A surface that mixes aromatic rings with charged side chains sets a binder an awkward problem: it has to shield the greasy parts from water without stranding the polar ones. The largely helical site considered here, on a Fido domain-containing protein from candidate phyla bacteria, is such a surface. The binder is a nanobody, numbered sequentially along its chain rather than by an antibody scheme.

Target sequence: MQFITVDEVKRVAFVLAQKQLVGDEPIPSFESRYAGKLENCLAQSAVTYAKRSLYPTLIDKASIIFYLMIKNHPFLNGNKRIAVTSLMLLMYKNNHWLKVDPRNFYEFAVWIASSPAKLQKEVVEAIKSFIKIHLIKRT

Starting nanobody: DVQLQASGGGSVQAGGSLRLSCVASQNISSFLMLGWYRQVPGSQRERVALIIGQIALAAGSVEGRFTISRDNAKNSIYLQMNNLKPEDSAVYYCRAANRDDYWGQGTQVTVSS

Modelled complex:
């Protein structure tokens, strides 16, 4: 299983997000982000309890990263778009892809953003289901 | 193939209520996303309310006034619309989605001043 790094988000996912969804507000530079927040979002996927991973599968890791990047706002703007492109990059690195209309994917991200923070467990389960439904093997 | 039949639209005075219904030809418990959308002529279709998984959320413009619900036993999706305003006048479409995306035919809601 391959992970996504801060540098890969910067070089790939962030750049892709800046180019996508014509008509949305511009995304400020990567350097304008809130220090440490992206790093914390990515690190949560590797958390263990009693020497067991809390997020053992690719889908588990992808789901918590996607949720946190939307809810914890590591960037000044474009958090939903960058979360979408980061999730796609994570799937790509692990020989998978998500076959879904980009507008429907973004609508899902908007829905997550509007969700109450107290429903994190339920929203993360919905993200796992979304990924499972749309997941395909690449190549 | 899944077919969705929307009903319950009509004319109502401002401040009134309507309940929209959408009956699916198949079991709705298997769908990840269930929703209501609306469209006025010349505009894009906009989200009104969605159920995703176990969570129902209304769009900010109708929050506190509209409530989406489901009844899996009746294969039905509902939109309870309270305190209706002239701005709510539109064709309302129900939606059910997982991998594939299915839409109802629409039902007209007209709110007069």
């Amino acid at each position: 299983m391959q992970f996504i790094t801060v540098d890969e988000v910067k070089r790939v996912a962030f750049v892709l997000a800046q180019k996508q969804l014509v008509g949305d507000e511009p995304i400020p530079s990567f350097e304008s982000r809130y220090a440490g927040k992206l790093e914390n979002c990515l690190a949560q996927s590797a958390v263990t309890y009693a020497k067991r991973s809390l997020y053992p599968t690719l889908i588990d890791k992808a789901s918590i990263i996607f949720y946190l990047m939307i809810k914890n706002h590591p960037f000044l703007n474009g958090n939903k778009r960058i979360a979408v492109t980061s999730l796609m990059l994570l799937m790509y690195k692990n020989n998978h892809w998500l076959k879904v209309d980009p507008r429907n994917f973004y609508e899902f991200a908007v829905w997550i953003a509007s969700s109450p923070a107290k429903l994190q467990k339920e929203v993360v389960e919905a993200i796992k289901s979304f990924i499972k439904i749309h997941l395909i093997k690449r190549t | 193939d899944v077919q969705l039949q929307a009903s319950g639209g009509g004319s109502v005075q401002a401040g009134g209520s309507l309940r929209l219904s959408c009956v699916a030809s198949q079991n709705i418990s298997s769908f990840l996303m269930l929703g209501w959308y609306r469209q006025v002529p010349g505009s894009q279709r906009e989200r009104v309310a969605l159920i995703i998984g176990q969570i129902a959320l209304a769009a900010g413009s109708v929050e506190g006034r509209f409530t989406i619900s489901r009844d899996n036993a009746k294969n039905s999706i509902y939109l309870q619309m309270n305190n209706l305003k002239p701005e709510d006048s539109a064709v309302y479409y129900c939606r059910a989605a997982n991998r594939d995306d299915y839409w109802g035919q629409g039902t007209q809601v007209t709110v007069s001043s």

Nothing here is measured at the bench; every structure and outcome is a computed prediction.

At the start, the nanobody's CDR2 loop gathers around the target's W111, CDR1 rests near the target's F130, and CDR3 and framework residue Y37 supply polar contacts. Each variant is made from, and compared with, the best design so far, called the parent.

## Serine at 99

Modelling R to S at position 99 places the variant below the parent. In the parent, this CDR3 arginine hydrogen bonds to the backbone of the target's I133. Serine is much shorter and may not reach, but the variant has no reliable docked position, so its contacts cannot be read. The parent stays.

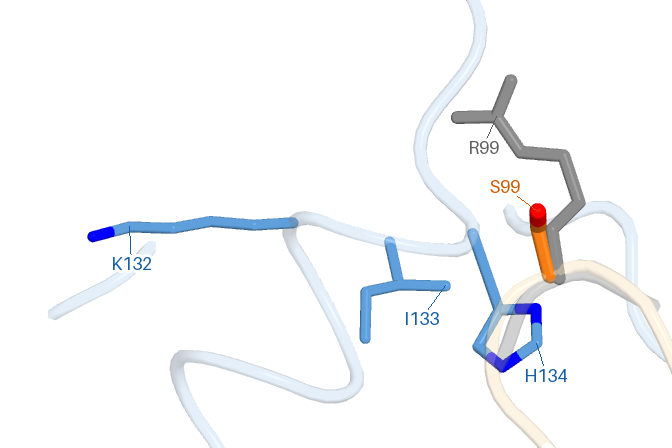
R to S at 99, laid onto the parent's pose near target K132, I133 and H134, with the old side chain gray, the new one orange and target residues blue. In every panel, a dashed line is a polar contact in that particular model; only those that persist from model to model count as bonds in the text.

## Arginine at 52, phenylalanine at 57

Should I to R at position 52 and L to F at position 57 be adopted, the target is predicted to be held more weakly. Both original CDR2 residues lie against the target's W111, with I52 also meeting F108 and L57 meeting S115. The variant's placement is uncertain. A charge among aromatic rings or a bulkier neighbour for the tryptophan could be responsible, and both mutations are dropped.

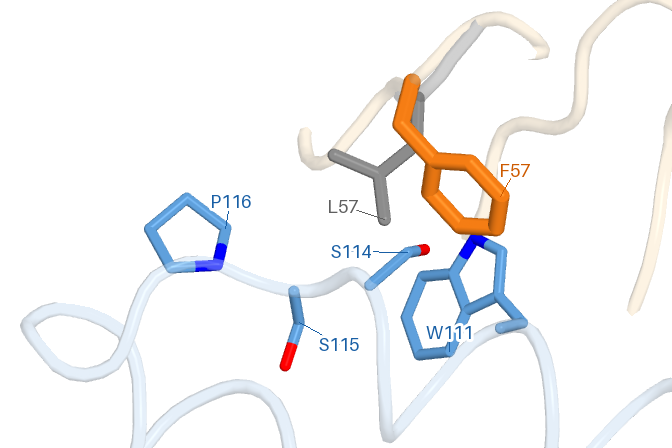
L to F at 57, laid onto the parent's pose beside target W111, S114, S115 and P116.

## Tyrosine at 95

With R to Y at position 95, the model suggests a nanobody that binds less strongly than the parent. R95, in CDR3, hydrogen bonds to the target's N104 and forms a salt bridge with its E107. A rigid, neutral ring is probably a poor substitute here, though no trustworthy pose emerges to check this. Arginine stays.

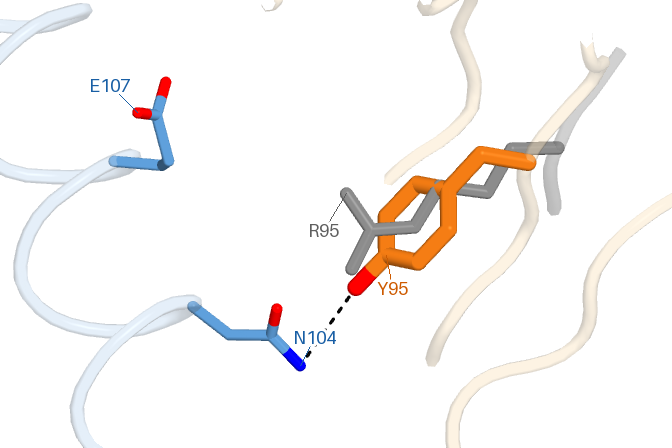
R to Y at 95, with target N104 and E107.

## Serine at 32

Under L to S at position 32, predicted affinity moves upward. The CDR1 leucine leans on the target's S129, F130 and I133. Serine keeps F130 and I133, gives up S129, and hydrogen bonds to H134, so a small polar group seems to suit this edge of the hydrophobic patch.

Other binder residues adjust too: M33 now meets the target's E107 and F130, and the L50 backbone hydrogen bonds to W111, while I55 loses touch with V123. This variant becomes the parent.

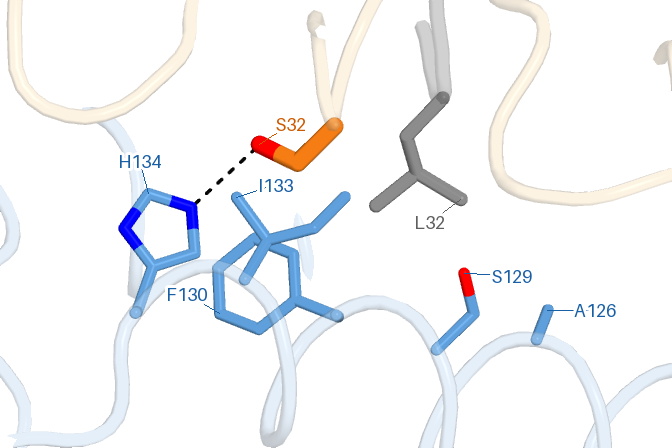
L to S at 32, with target A126, S129, F130, I133 and H134.

## Leucine at 52, histidine at 98

The predicted effect of I to L at position 52 with N to H at position 98 is weaker binding. Leucine keeps the target's F108 but trades W111 for A126, while histidine, like the CDR3 asparagine before it, only grazes I133 and H134. The binder's L50 loses its hydrogen bond, M33 shifts from E107 and F130 to F108, and R47 comes against E107 and W111. Moving the side chain's branch point may spoil the fit at 52, but the mutations cannot be separated. Neither is kept.

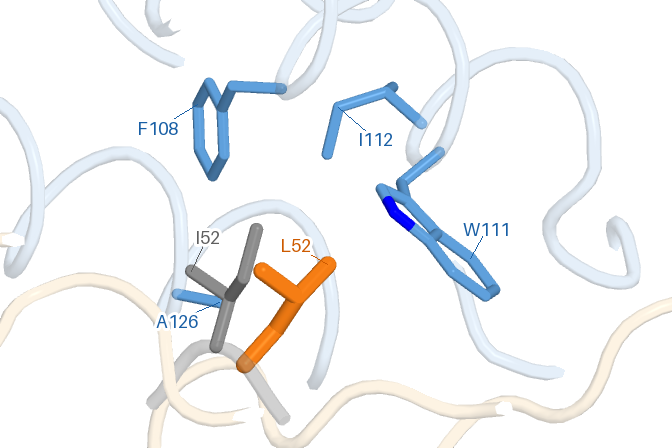
I to L at 52, with target F108, W111, I112 and A126.

## Valine at 55

Modelling I to V at position 55 puts the variant far above the parent. Isoleucine at this CDR2 position contacts the target's W111 and E122; valine keeps both and recovers V123. Being one carbon smaller with the same branching, it may let the loop sit closer, although so modest a change in contacts hardly explains the size of the gain. V55 is carried forward.

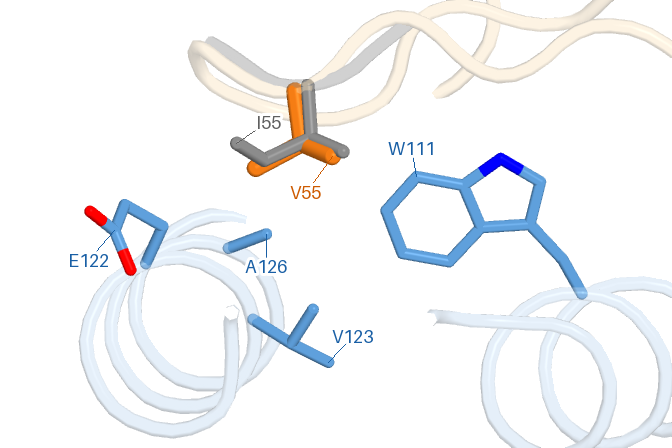
I to V at 55, with target W111, E122, V123 and A126.

## Lysine at 53, glycine at 98

If G to K at position 53 and N to G at position 98 are adopted, the target is expected to be held more tightly. In CDR2, glycine only skims the target's A126 and S129, whereas lysine rests against them, plausibly using the hydrocarbon part of its side chain. Position 98 remains marginal, now brushing only H134.

The binder's I52 gains A126, M33 exchanges E107 for N104 and F108, and R99 loses a contact with the target's K99. Neither mutation can be credited alone, and both enter the new parent.

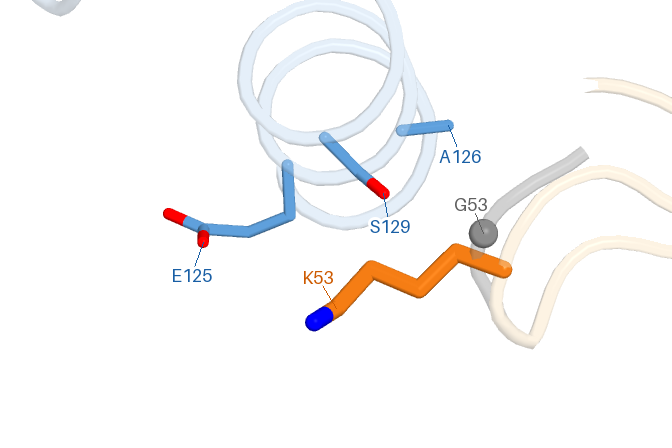
G to K at 53, with target E125, A126 and S129.

## Threonine at 99

With R to T at position 99, the variant is predicted to bind about as strongly as the parent. Arginine by now hydrogen bonds to the backbone of the target's I133 and L135; threonine gives up those bonds and sits against the target's K99. So the bonds look dispensable, at least in this parent. The earlier serine differs in both side chain and background, and either could explain the contrast. R99 stays.

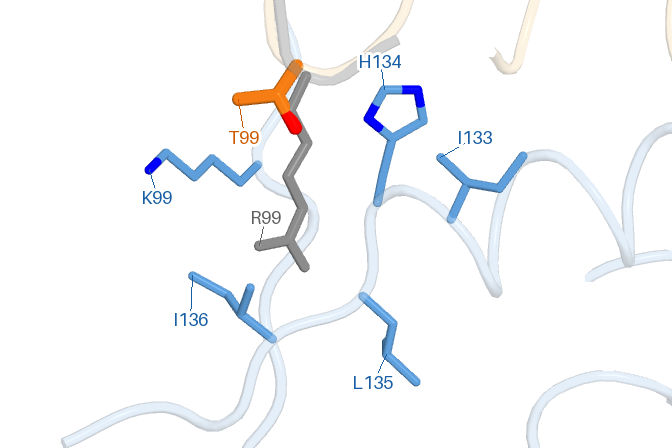
R to T at 99, with target K99, I133, H134, L135 and I136.

## Glycine at 50

Under L to G at position 50, computed affinity falls. This CDR2 leucine covers the target's E107 and W111, and its backbone hydrogen bonds to W111. Glycine leaves only a glancing contact with the tryptophan. The binder's R47 gains a salt bridge to E107 and a contact with W111, but these apparently cannot replace the leucine, which is retained.

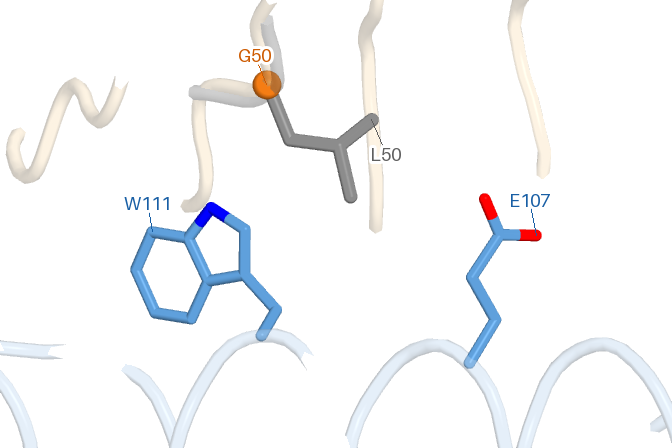
L to G at 50, with target E107 and W111.

## Aspartate at 32

S to D at position 32 is expected to weaken binding. Aspartate still touches the target's F130 and I133 and hydrogen bonds to H134, though it otherwise fits less closely against the histidine. The binder's M33 loses F130, and R99 loses its bond to L135. A charge is costly to strip of water beside hydrophobic residues, which may outweigh the hydrogen bond. Serine stays.

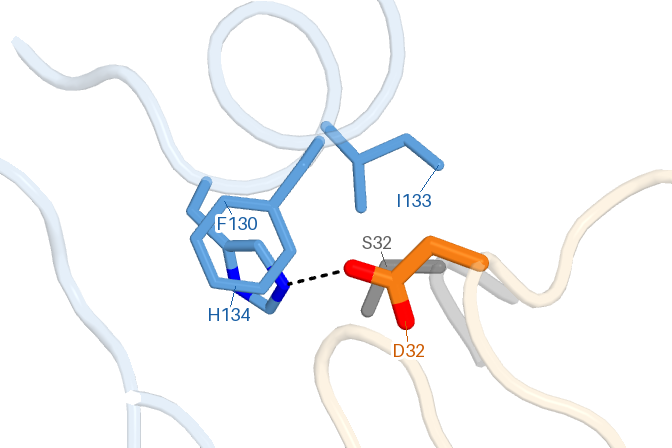
S to D at 32, with target F130, I133 and H134.

## Methionine at 57, tryptophan at 101

Modelling L to M at position 57 with D to W at position 101 places the variant about level with the parent. Methionine, similarly hydrophobic, keeps leucine's contacts with the target's W111 and S115. In CDR3, the aspartate scarcely reaches the target's N104, while tryptophan lies against the target's own D101. The binder's L50 loses its backbone hydrogen bond. The effects may be small or may cancel, and the parent is unchanged.

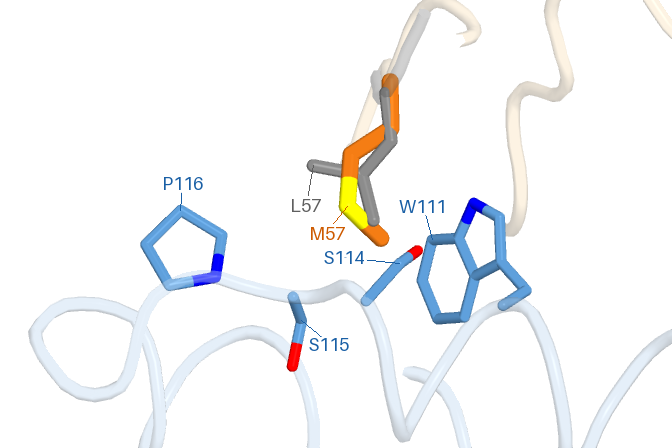
L to M at 57, with target W111, S114, S115 and P116.

## Glycine at 95

Should R to G at position 95 be adopted, the modelled hold on the target loosens. Arginine's links to the target's N104 and E107 vanish, and glycine makes no lasting contact. The binder's M33 and R47 meet E107 instead, and its D101 comes close to the target's D101. Lost polar bonds and repulsion between the aspartates could both contribute. The mutation is dropped.

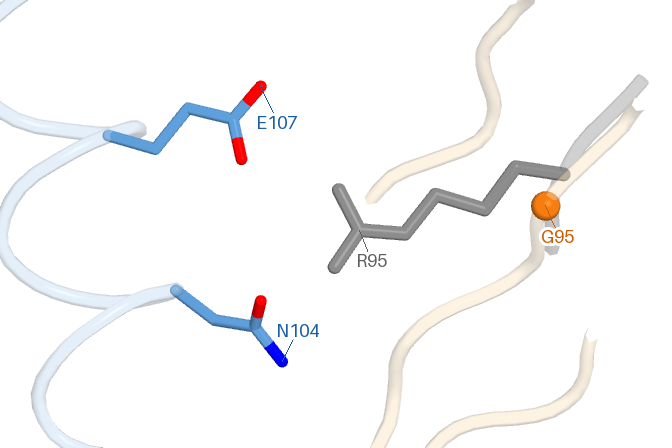
R to G at 95, with target N104 and E107.

## Histidine at 101

The variant with D to H at position 101 appears, in the model, to bind about as well as the parent. Aspartate skirts the target's N104, and histidine makes only faint contact with N104 and the target's D101. This position seems too peripheral to matter much, and the parent stays.

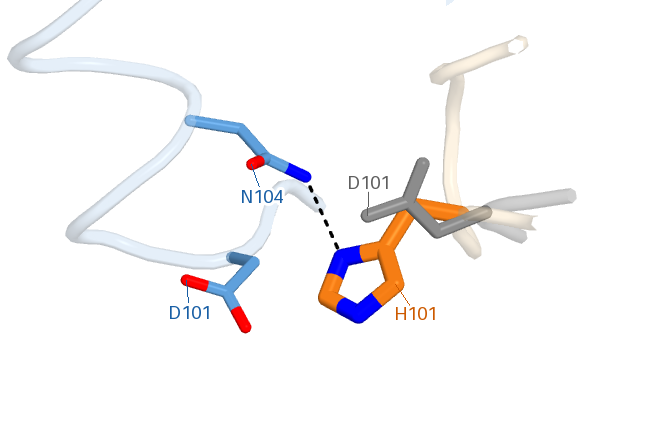
D to H at binder position 101, with target D101 and N104.

## Serine at 57, proline at 98

Under L to S at position 57 and G to P at position 98, predicted affinity drops steeply. The parent's leucine covers the target's W111 and S115, while its glycine just brushes H134. The model cannot dock the variant with any certainty. Serine may uncover the tryptophan, and proline may force CDR3 into another shape; either or both could be at fault. Neither is kept.

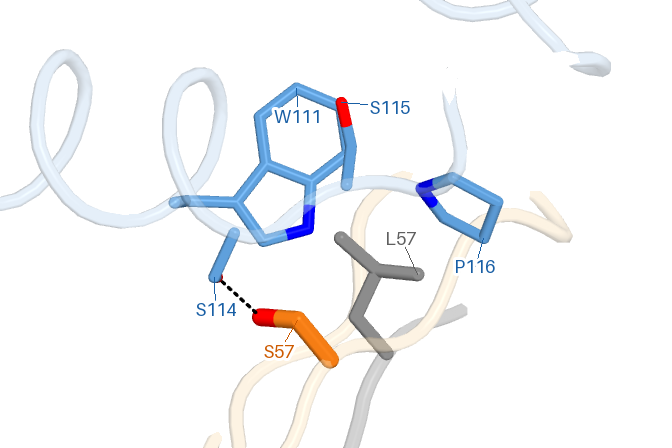
L to S at 57, with target W111, S114, S115 and P116.

## Lysine at 95

The computed effect of R to K at position 95 is binding that is neither stronger nor weaker. Lysine keeps the hydrogen bond to the target's N104 but not the salt bridge to E107, which the binder's M33 now touches. The binder's D101 also hydrogen bonds to N104, while approaching the target's like-charged D101. Taken with tyrosine and glycine, this suggests that a long, positive hydrogen bond donor matters more than the particular salt bridge. R95 stays.

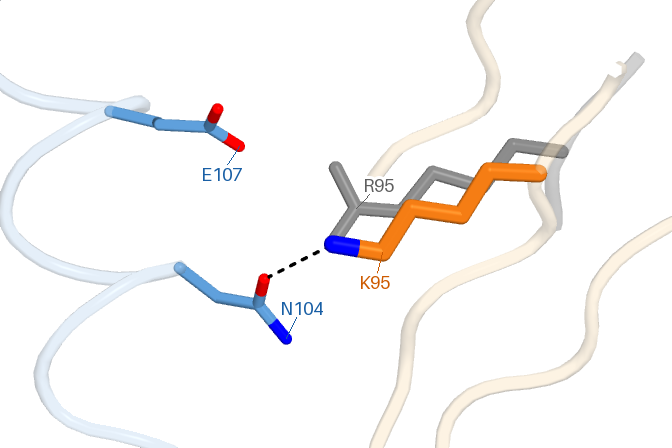
R to K at 95, with target N104 and E107.

## What this target asks for

The best design carries L to S at 32, G to K at 53, I to V at 55 and N to G at 98. It is predicted to bind far better than the starting nanobody, with a confidently modelled interface.

Final nanobody: DVQLQASGGGSVQAGGSLRLSCVASQNISSFSMLGWYRQVPGSQRERVALIIKQVALAAGSVEGRFTISRDNAKNSIYLQMNNLKPEDSAVYYCRAAGRDDYWGQGTQVTVSS

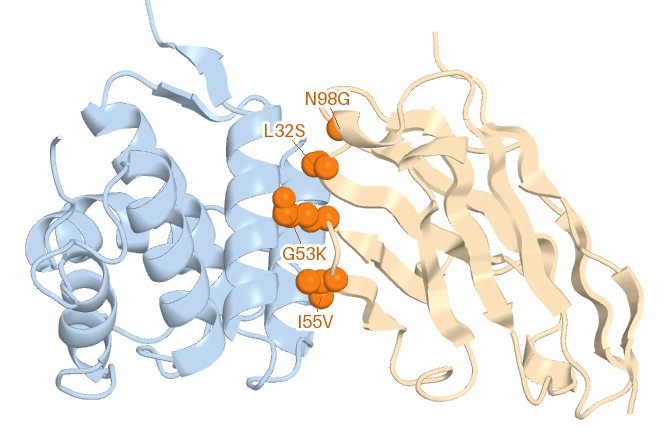
The whole final complex, with the target pale blue, the binder pale orange and side chains that differ from the start as orange spheres.

The predictions favor aliphatic side chains around the target's W111: leucine at 50, isoleucine at 52, the compact valine at 55, and leucine or perhaps methionine at 57. They favor a small, neutral hydrogen bonding residue at 32, facing the target's H134, and arginine or lysine at 95, facing N104 and E107. Binder residues M33 and Y37 also contribute contacts but are never varied. Lysine at 53 and glycine at 98 are supported only as a pair, while 101 looks tolerant and 99 accepts threonine in the improved design.

The changes to avoid, by these predictions, are glycine at 50, glycine or tyrosine at 95, a negative charge or the original leucine at 32, and possibly serine at 99. Arginine or leucine at 52, phenylalanine or serine at 57, and histidine or proline at 98 deserve caution too, though each is seen only alongside another mutation.